The target is a bacterial polymerase beta nucleotidyltransferase domain-containing protein.

Target sequence: MKNLEVENIKQKIVPILKQHDVFKASIFGSFVRCEQKVDSDLDLLVEFNGDKSLFDLIDLKFDLEDTLGRSTDVLTFESLHPAIREIVLKERVIIF

Starting minibinder sequence: MSAEEVRALRERLERIVDVLPEYFARAYNAGPSDKEEAERIAERASEVVARARENLVDDEESLRRAMSYAEELADLVLRMQRLQ

The two are predicted to dock like this:
Amino acid sequence: MKNLEVENIKQKIVPILKQHDVFKASIFGSFVRCEQKVDSDLDLLVEFNGDKSLFDLIDLKFDLEDTLGRSTDVLTFESLHPAIREIVLKERVIIF
Amino acid sequence: MSAEEVRALRERLERIVDVLPEYFARAYNAGPSDKEEAERIAERASEVVARARENLVDDEESLRRAMSYAEELADLVLRMQRLQ
């Protein structure tokens, strides 16, 4: 059964992700484990097309937060703590 | 640049400079293999944050310096990540 909150979030953020040249995107963390609270961060794993800086990642974070009204943590694979990389890749829900 | 454009740039940079230390801390707390290099990077990151913040004023040349410091901080985050 699909998590309706996750599906609603996906619909809202896909246009923003595409505007920021995101090549691949996934949700992970409490939202995919159905453990989210009202104040839980949305955790996104993203890959950009081309040369993007941490500035571009932060701009994406702010656009997502402004749209969702919820704190959003935007990470690349390299920014994941090595100890959790395998766990994140196994649990993630692919957006595109 | 117009006065409105300068203010918009300062506000954007302020948001960026406020959040970059969180990314740095995450990389630092991942336990880099080279502790001596990690401390050298951390010392520079601390200095760079302070200098970026000093230049967050509504003045075009100051904001260009703040931008340069923020870019250096972003690079320091990447360098710290590579020590993993």
């Amino acid at each position: 059964m699909k998590n309706l909150e996750v599906e609603n979030i996906k619909q809202k953020i896909v246009p923003i992700l595409k505007q920021h040249d995101v090549f691949k995107a996934s949700i992970f963390g409490s939202f995919v484990r159905c453990e989210q609270k009202v104040d839980s961060d949305l955790d996104l794993l993203v890959e950009f097309n081309g040369d993007k800086s941490l500035f571009d990642l932060i701009d994406l974070k702010f656009d997502l937060e402004d749209t969702l009204g919820r704190s959003t943590d935007v990470l690349t694979f390299e920014s994941l703590h090595p100890a959790i990389r395998e766990i994140v890749l196994k649990e993630r829900v692919i957006i595109f | 640049m117009s006065a409105e454009e300068v203010r918009a740039l300062r506000e954007r940079l302020e948001r960026i400079v406020d959040v970059l230390p969180e990314y740095f801390a995450r990389a630092y707390n991942a336990g880099p293999s080279d502790k001596e290099e990690a401390e050298r990077i951390a010392e520079r990151a601390s200095e760079v944050v302070a200098r970026a913040r000093e230049n967050l004023v509504d003045d075009e040349e100051s904001l260009r310096r703040a931008m340069s410091y923020a870019e250096e901080l972003a690079d320091l985050v990447l360098r710290m990540q590579r020590l993993q």

All structures and effects on binding reported here are computed, not measured in an experiment.

The I16T swap gives a predicted gain in affinity. In the binder's first helix, Ile16 lies against target Phe55 and Ile58. The smaller, more polar threonine keeps only the Phe55 contact, and binder Met67 also loses touch with that ring. These losses do not explain the gain, but I16T is carried forward.

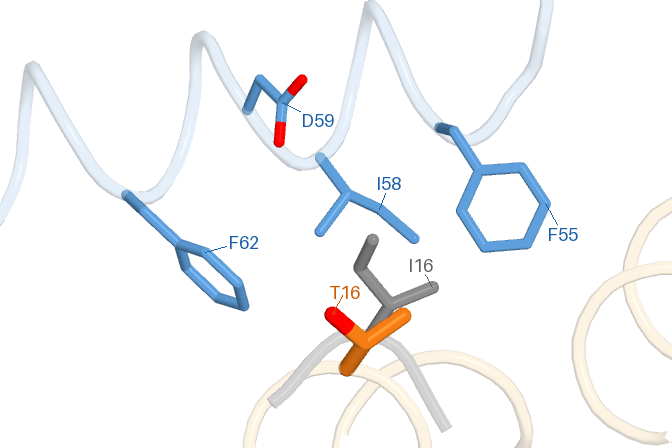
I16T beside target Phe55, Ile58, Asp59 and Phe62, with the old side chain gray, the new one orange and target residues blue. In every panel, a dashed line is a polar contact in that particular model; some don't hold up in repeat predictions, and the text doesn't count them.

In the V19A/D59E/E71R variant, modelled binding is weaker than in the best design so far. Binder Val19 rests on target Ile58, Lys61 and Phe62, whereas alanine only grazes Ile58 and Phe62. Binder loop position 59 makes no stable contact, and position 71 meets target Phe55 with either side chain. Binder Leu13 gains Phe55, but Tyr23 loses its hydrogen bond to the target's Val74 backbone and Arg26 leaves target Leu75. Reduced nonpolar packing at position 19 is a plausible cause, though it is not isolated.

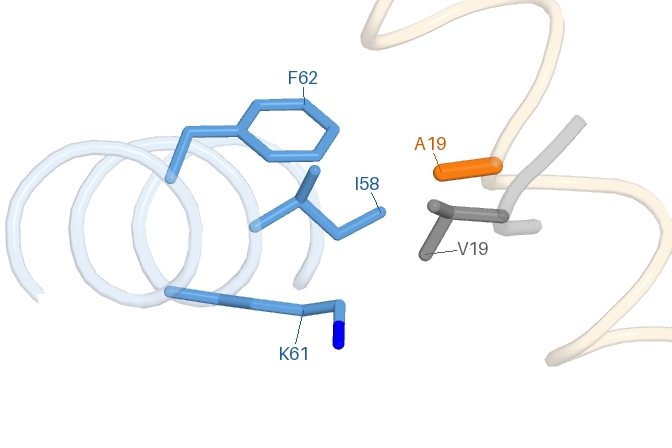
V19A with target Ile58, Lys61 and Phe62.

D18N/R26K/D75R is predicted to weaken binding. Binder positions 18 and 75 form no lasting contact before or after. Lys26 preserves the salt bridge from binder Arg26 to target Asp73 but not the packing against target Leu75. That loss may matter, as may the more positive charge from the other swaps.

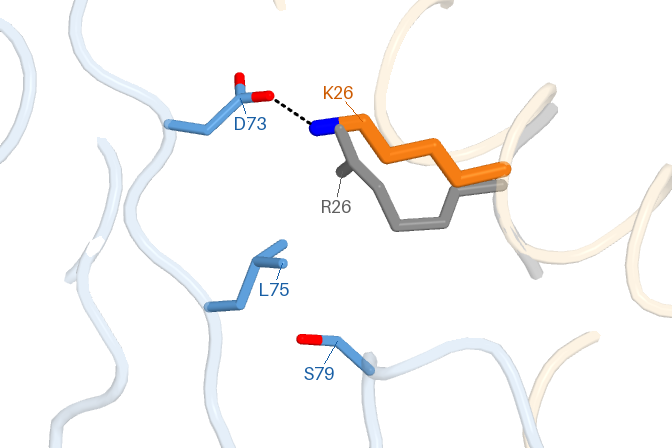
R26K with target Asp73, Leu75 and Ser79.

V19I/Y23W/A70G is likely to be strongly detrimental to binding. The model cannot place this variant reliably, so its contacts are unknown. In the best design so far, binder Tyr23 lies against target Leu54 and Leu57 and hydrogen-bonds to the Val74 backbone, while binder Ala70 touches target Phe55. Larger residues at 19 and 23 could crowd the interface, and glycine could destabilize the third helix.

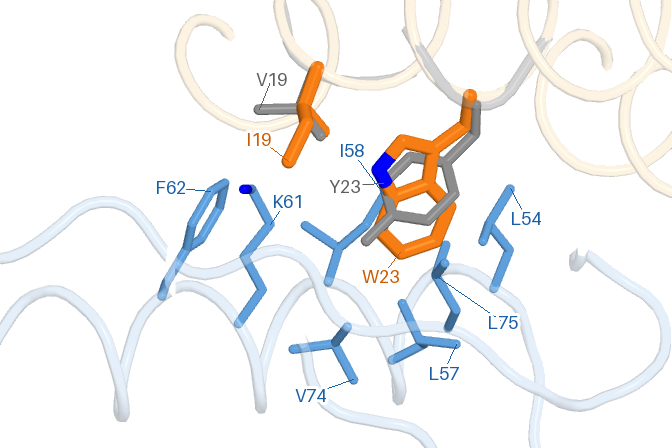
Y23W and V19I laid onto the earlier design's pose, with target Leu54, Leu57, Ile58, Lys61, Phe62, Val74 and Leu75.

For predicted binding, P21A/S46A is highly beneficial. Neither binder position, in the first and second helices respectively, engages the target. Alanine favors helices, and replacing proline restores a backbone hydrogen-bond donor, so the pair may improve the scaffold. Binder Thr16 now reaches target Ile58, and binder Leu20 reaches Phe55. Meanwhile, binder Tyr23 gives up Leu57 and the Val74 hydrogen bond, and Arg26 gives up Leu75. Both swaps are kept.

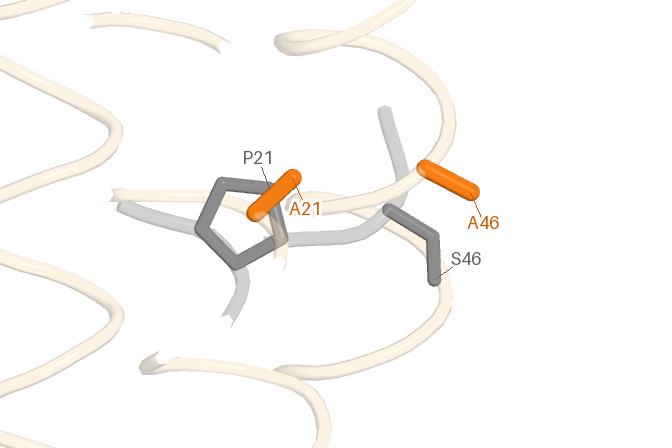
P21A and S46A, with no target residue near enough to be drawn.

A30K brings an expected loss in affinity. The backbone of binder Ala30 hydrogen-bonds to target His81. Lysine instead lies against His81 and bonds to the backbone of target Ser79. The new contacts may not repay the lost bond and the cost of restraining a flexible side chain.

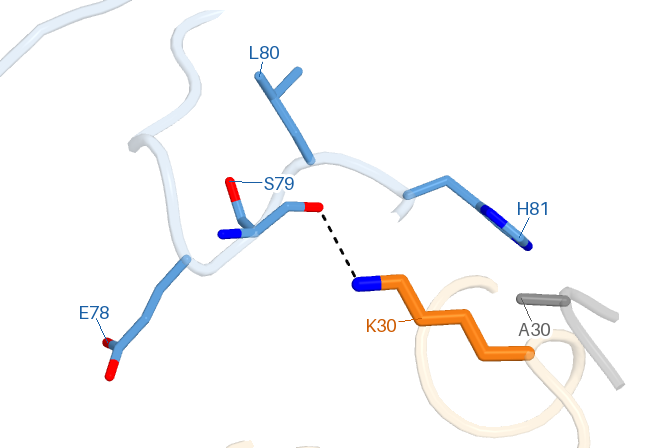
A30K with target Glu78, Ser79, Leu80 and His81.

In the M80A variant, computed binding is about as strong as in the best design so far. Neither residue at this position in the binder's third helix holds a target contact, which fits the result. Met80 is retained.

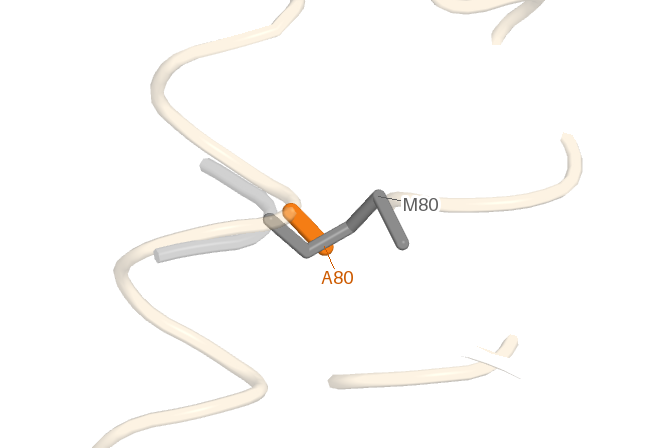
M80A, with no target residue near enough to be drawn.

Q81R leaves predicted binding essentially as it is. Binder Gln81 only brushes target Ser79, and arginine brushes both Ser79 and Leu54. Binder Tyr23 regains target Leu57. These adjustments appear too small to matter, and the swap is not adopted here.

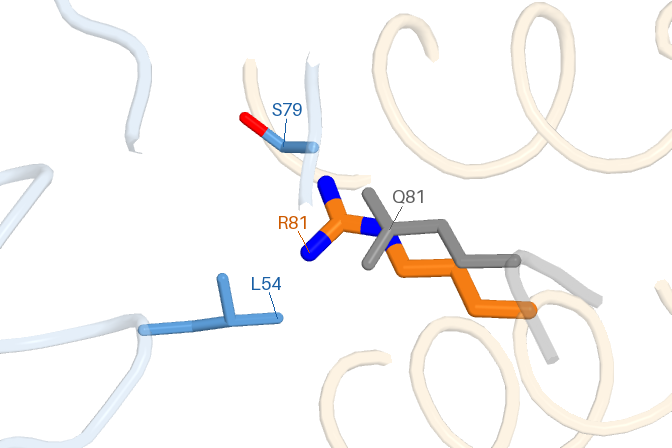
Q81R with target Leu54 and Ser79.

R26Y is likely to be detrimental to binding. Binder Arg26 pairs with target Asp73, whereas the uncharged tyrosine finds no stable partner. Loss of the salt bridge is the probable cause.

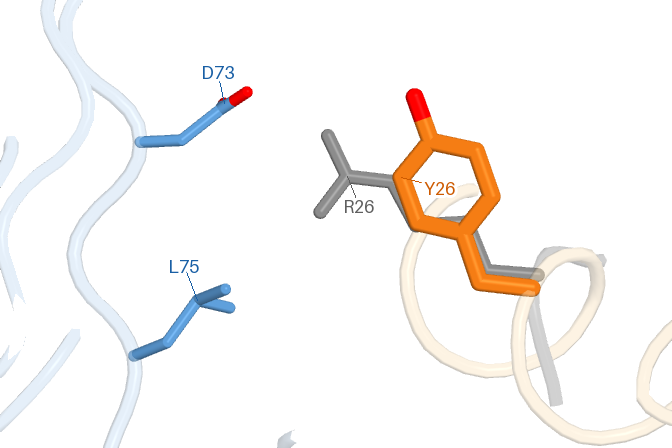
R26Y with target Asp73 and Leu75.

For modelled binding, L20P is severely detrimental. Binder Leu20 sits against the hydrophobic patch of target Leu54, Phe55 and Ile58, and the proline variant yields no dependable complex. Proline probably both removes this packing and distorts the first helix.

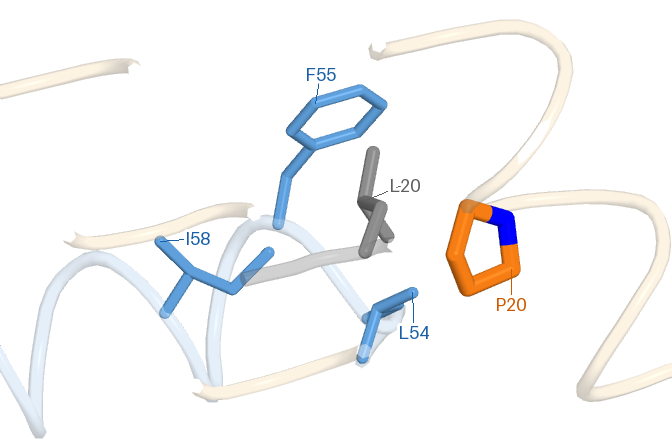
L20P with target Leu54, Phe55 and Ile58.

R15H produces a large predicted loss in affinity. Binder Arg15 lies across target Phe62 and forms salt bridges with Glu65 and Asp66. Histidine keeps only the Phe62 contact, and binder Tyr23 also loses target Leu54. Being shorter and mostly uncharged, histidine appears poorly matched to this acidic patch.

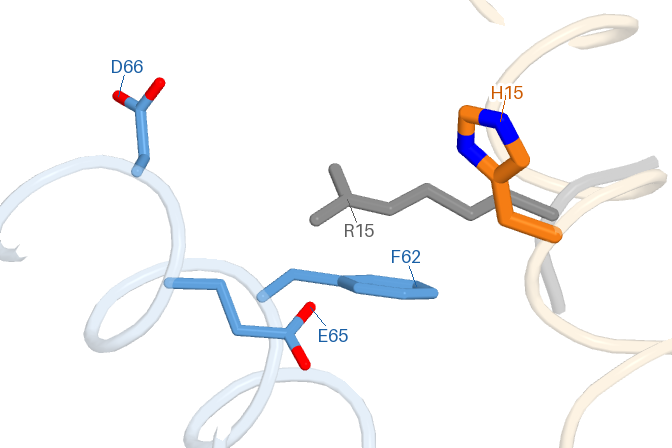
R15H with target Phe62, Glu65 and Asp66.

The S68A variant is computed to bind about as well as the best design so far. Position 68, in the binder's third helix, has no persistent target contact as serine or alanine. The best design so far is unchanged.

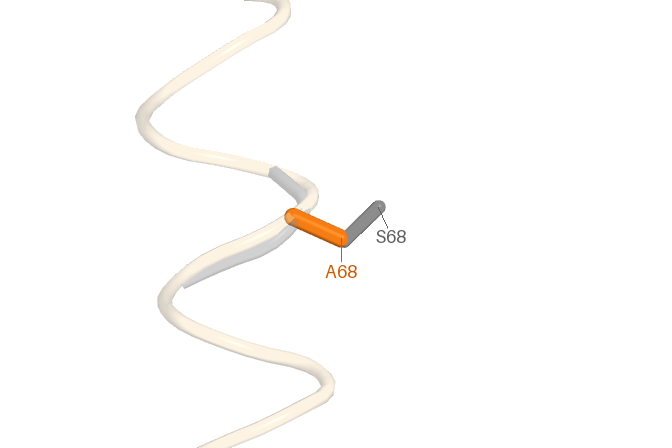
S68A, with no target residue near enough to be drawn.

A70Y/V77A/Q81M is predicted to weaken binding greatly. Binder Tyr70 still meets target Phe55, but binder Leu20 and Glu71 no longer do, suggesting that the bulky ring disturbs the packing there. Binder Ala77 barely reaches target Leu54, which valine packs against, and Met81 loses the faint contact with target Ser79. Binder Tyr23 recovers Leu57 and the Val74 hydrogen bond, evidently without compensating. The swaps' separate effects are unresolved.

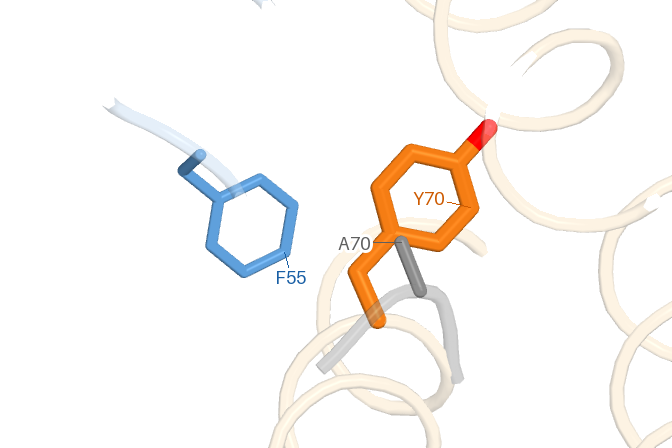
A70Y with target Phe55.

R15V/V19D/Q81T is likely to be very detrimental to binding. No reliable binding position emerges. Valine at binder position 15 cannot form salt bridges with target Glu65 and Asp66, and aspartate at 19 would put a charge against target Ile58 and Phe62. Either could be responsible, and a contribution from Q81T, near target Ser79, cannot be excluded.

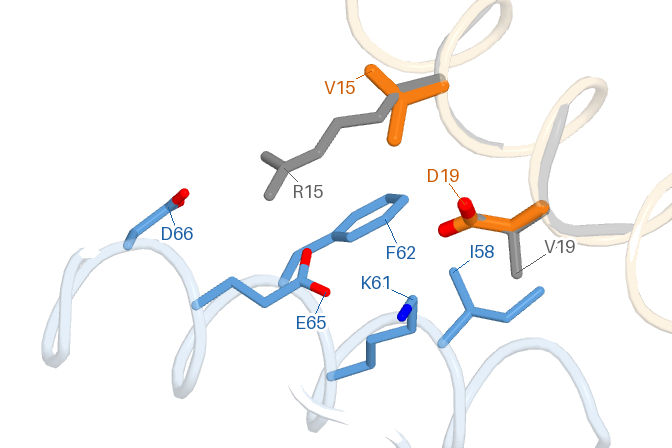
R15V and V19D laid onto the earlier design's pose, with target Ile58, Lys61, Phe62, Glu65 and Asp66.

For predicted binding, D59E/S68A/Q81R is beneficial. Binder Arg81 now packs against target Ser79, and binder Tyr23 regains target Leu57, while binder positions 59 and 68 still make no stable contact. S68A and Q81R are each neutral alone, so the gain may come from D59E or from the combination. All three are carried forward.

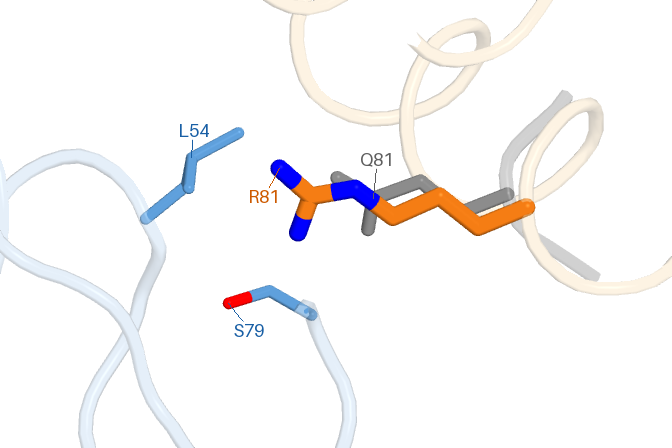
Q81R with target Leu54 and Ser79.

R26V/A74Q gives a computed loss in affinity. Binder Val26 cannot maintain the salt bridge to target Asp73. Binder Gln74 keeps alanine's contact with target Phe55 and adds packing and a backbone hydrogen bond with Leu54, but binder Tyr23 loses Leu54. The missing salt bridge is a likely contributor, as with R26Y, and the effect of A74Q alone is unknown.

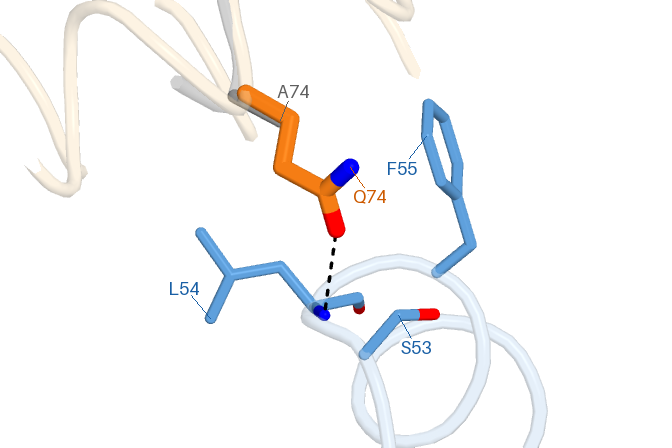
A74Q with target Ser53, Leu54 and Phe55.

The best design overall carries I16T/P21A/S46A/D59E/S68A/Q81R. It is predicted to bind far better than the starting design, with a confidently modelled interface.

Final sequence: MSAEEVRALRERLERTVDVLAEYFARAYNAGPSDKEEAERIAERAAEVVARARENLVDEEESLRRAMAYAEELADLVLRMRRLQ

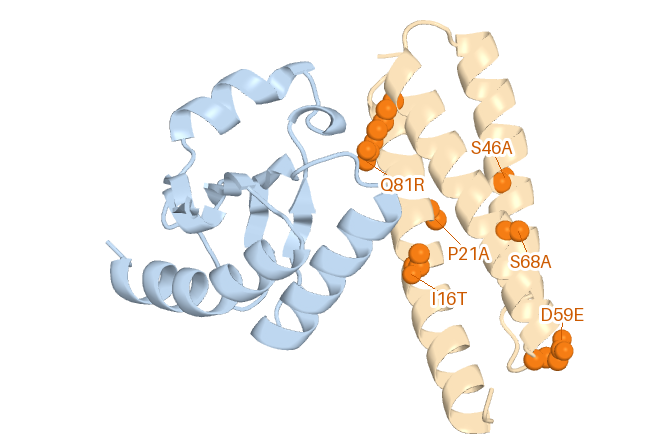
The final complex, with the target pale blue, the binder pale orange and side chains that differ from the start as orange spheres.

The predictions favor a binder that covers the target's hydrophobic surface of Leu54, Phe55, Leu57, Ile58 and Phe62. The binder's first helix does so with a modest side chain at Thr16, aliphatic Val19 and Leu20, and aromatic Tyr23. From the third helix, Ala70, Glu71 and Ala74 meet target Phe55, Val77 meets Leu54, and Arg81 meets Ser79. Long, positive side chains are favored around this core, with binder Arg12 pairing with target Asp59, Arg15 with Glu65 and Asp66, and Arg26 with Asp73.

The predictions disfavor proline at binder position 20, lysine at 30 and loss of positive charge at 15 or 26. Changes of size or polarity at 19, 23, 70, 74 and 77 also warrant caution, although these occur only in combined variants. Extra contacts do not ensure a predicted gain, and the one large improvement comes from helix-favoring alanines away from the interface.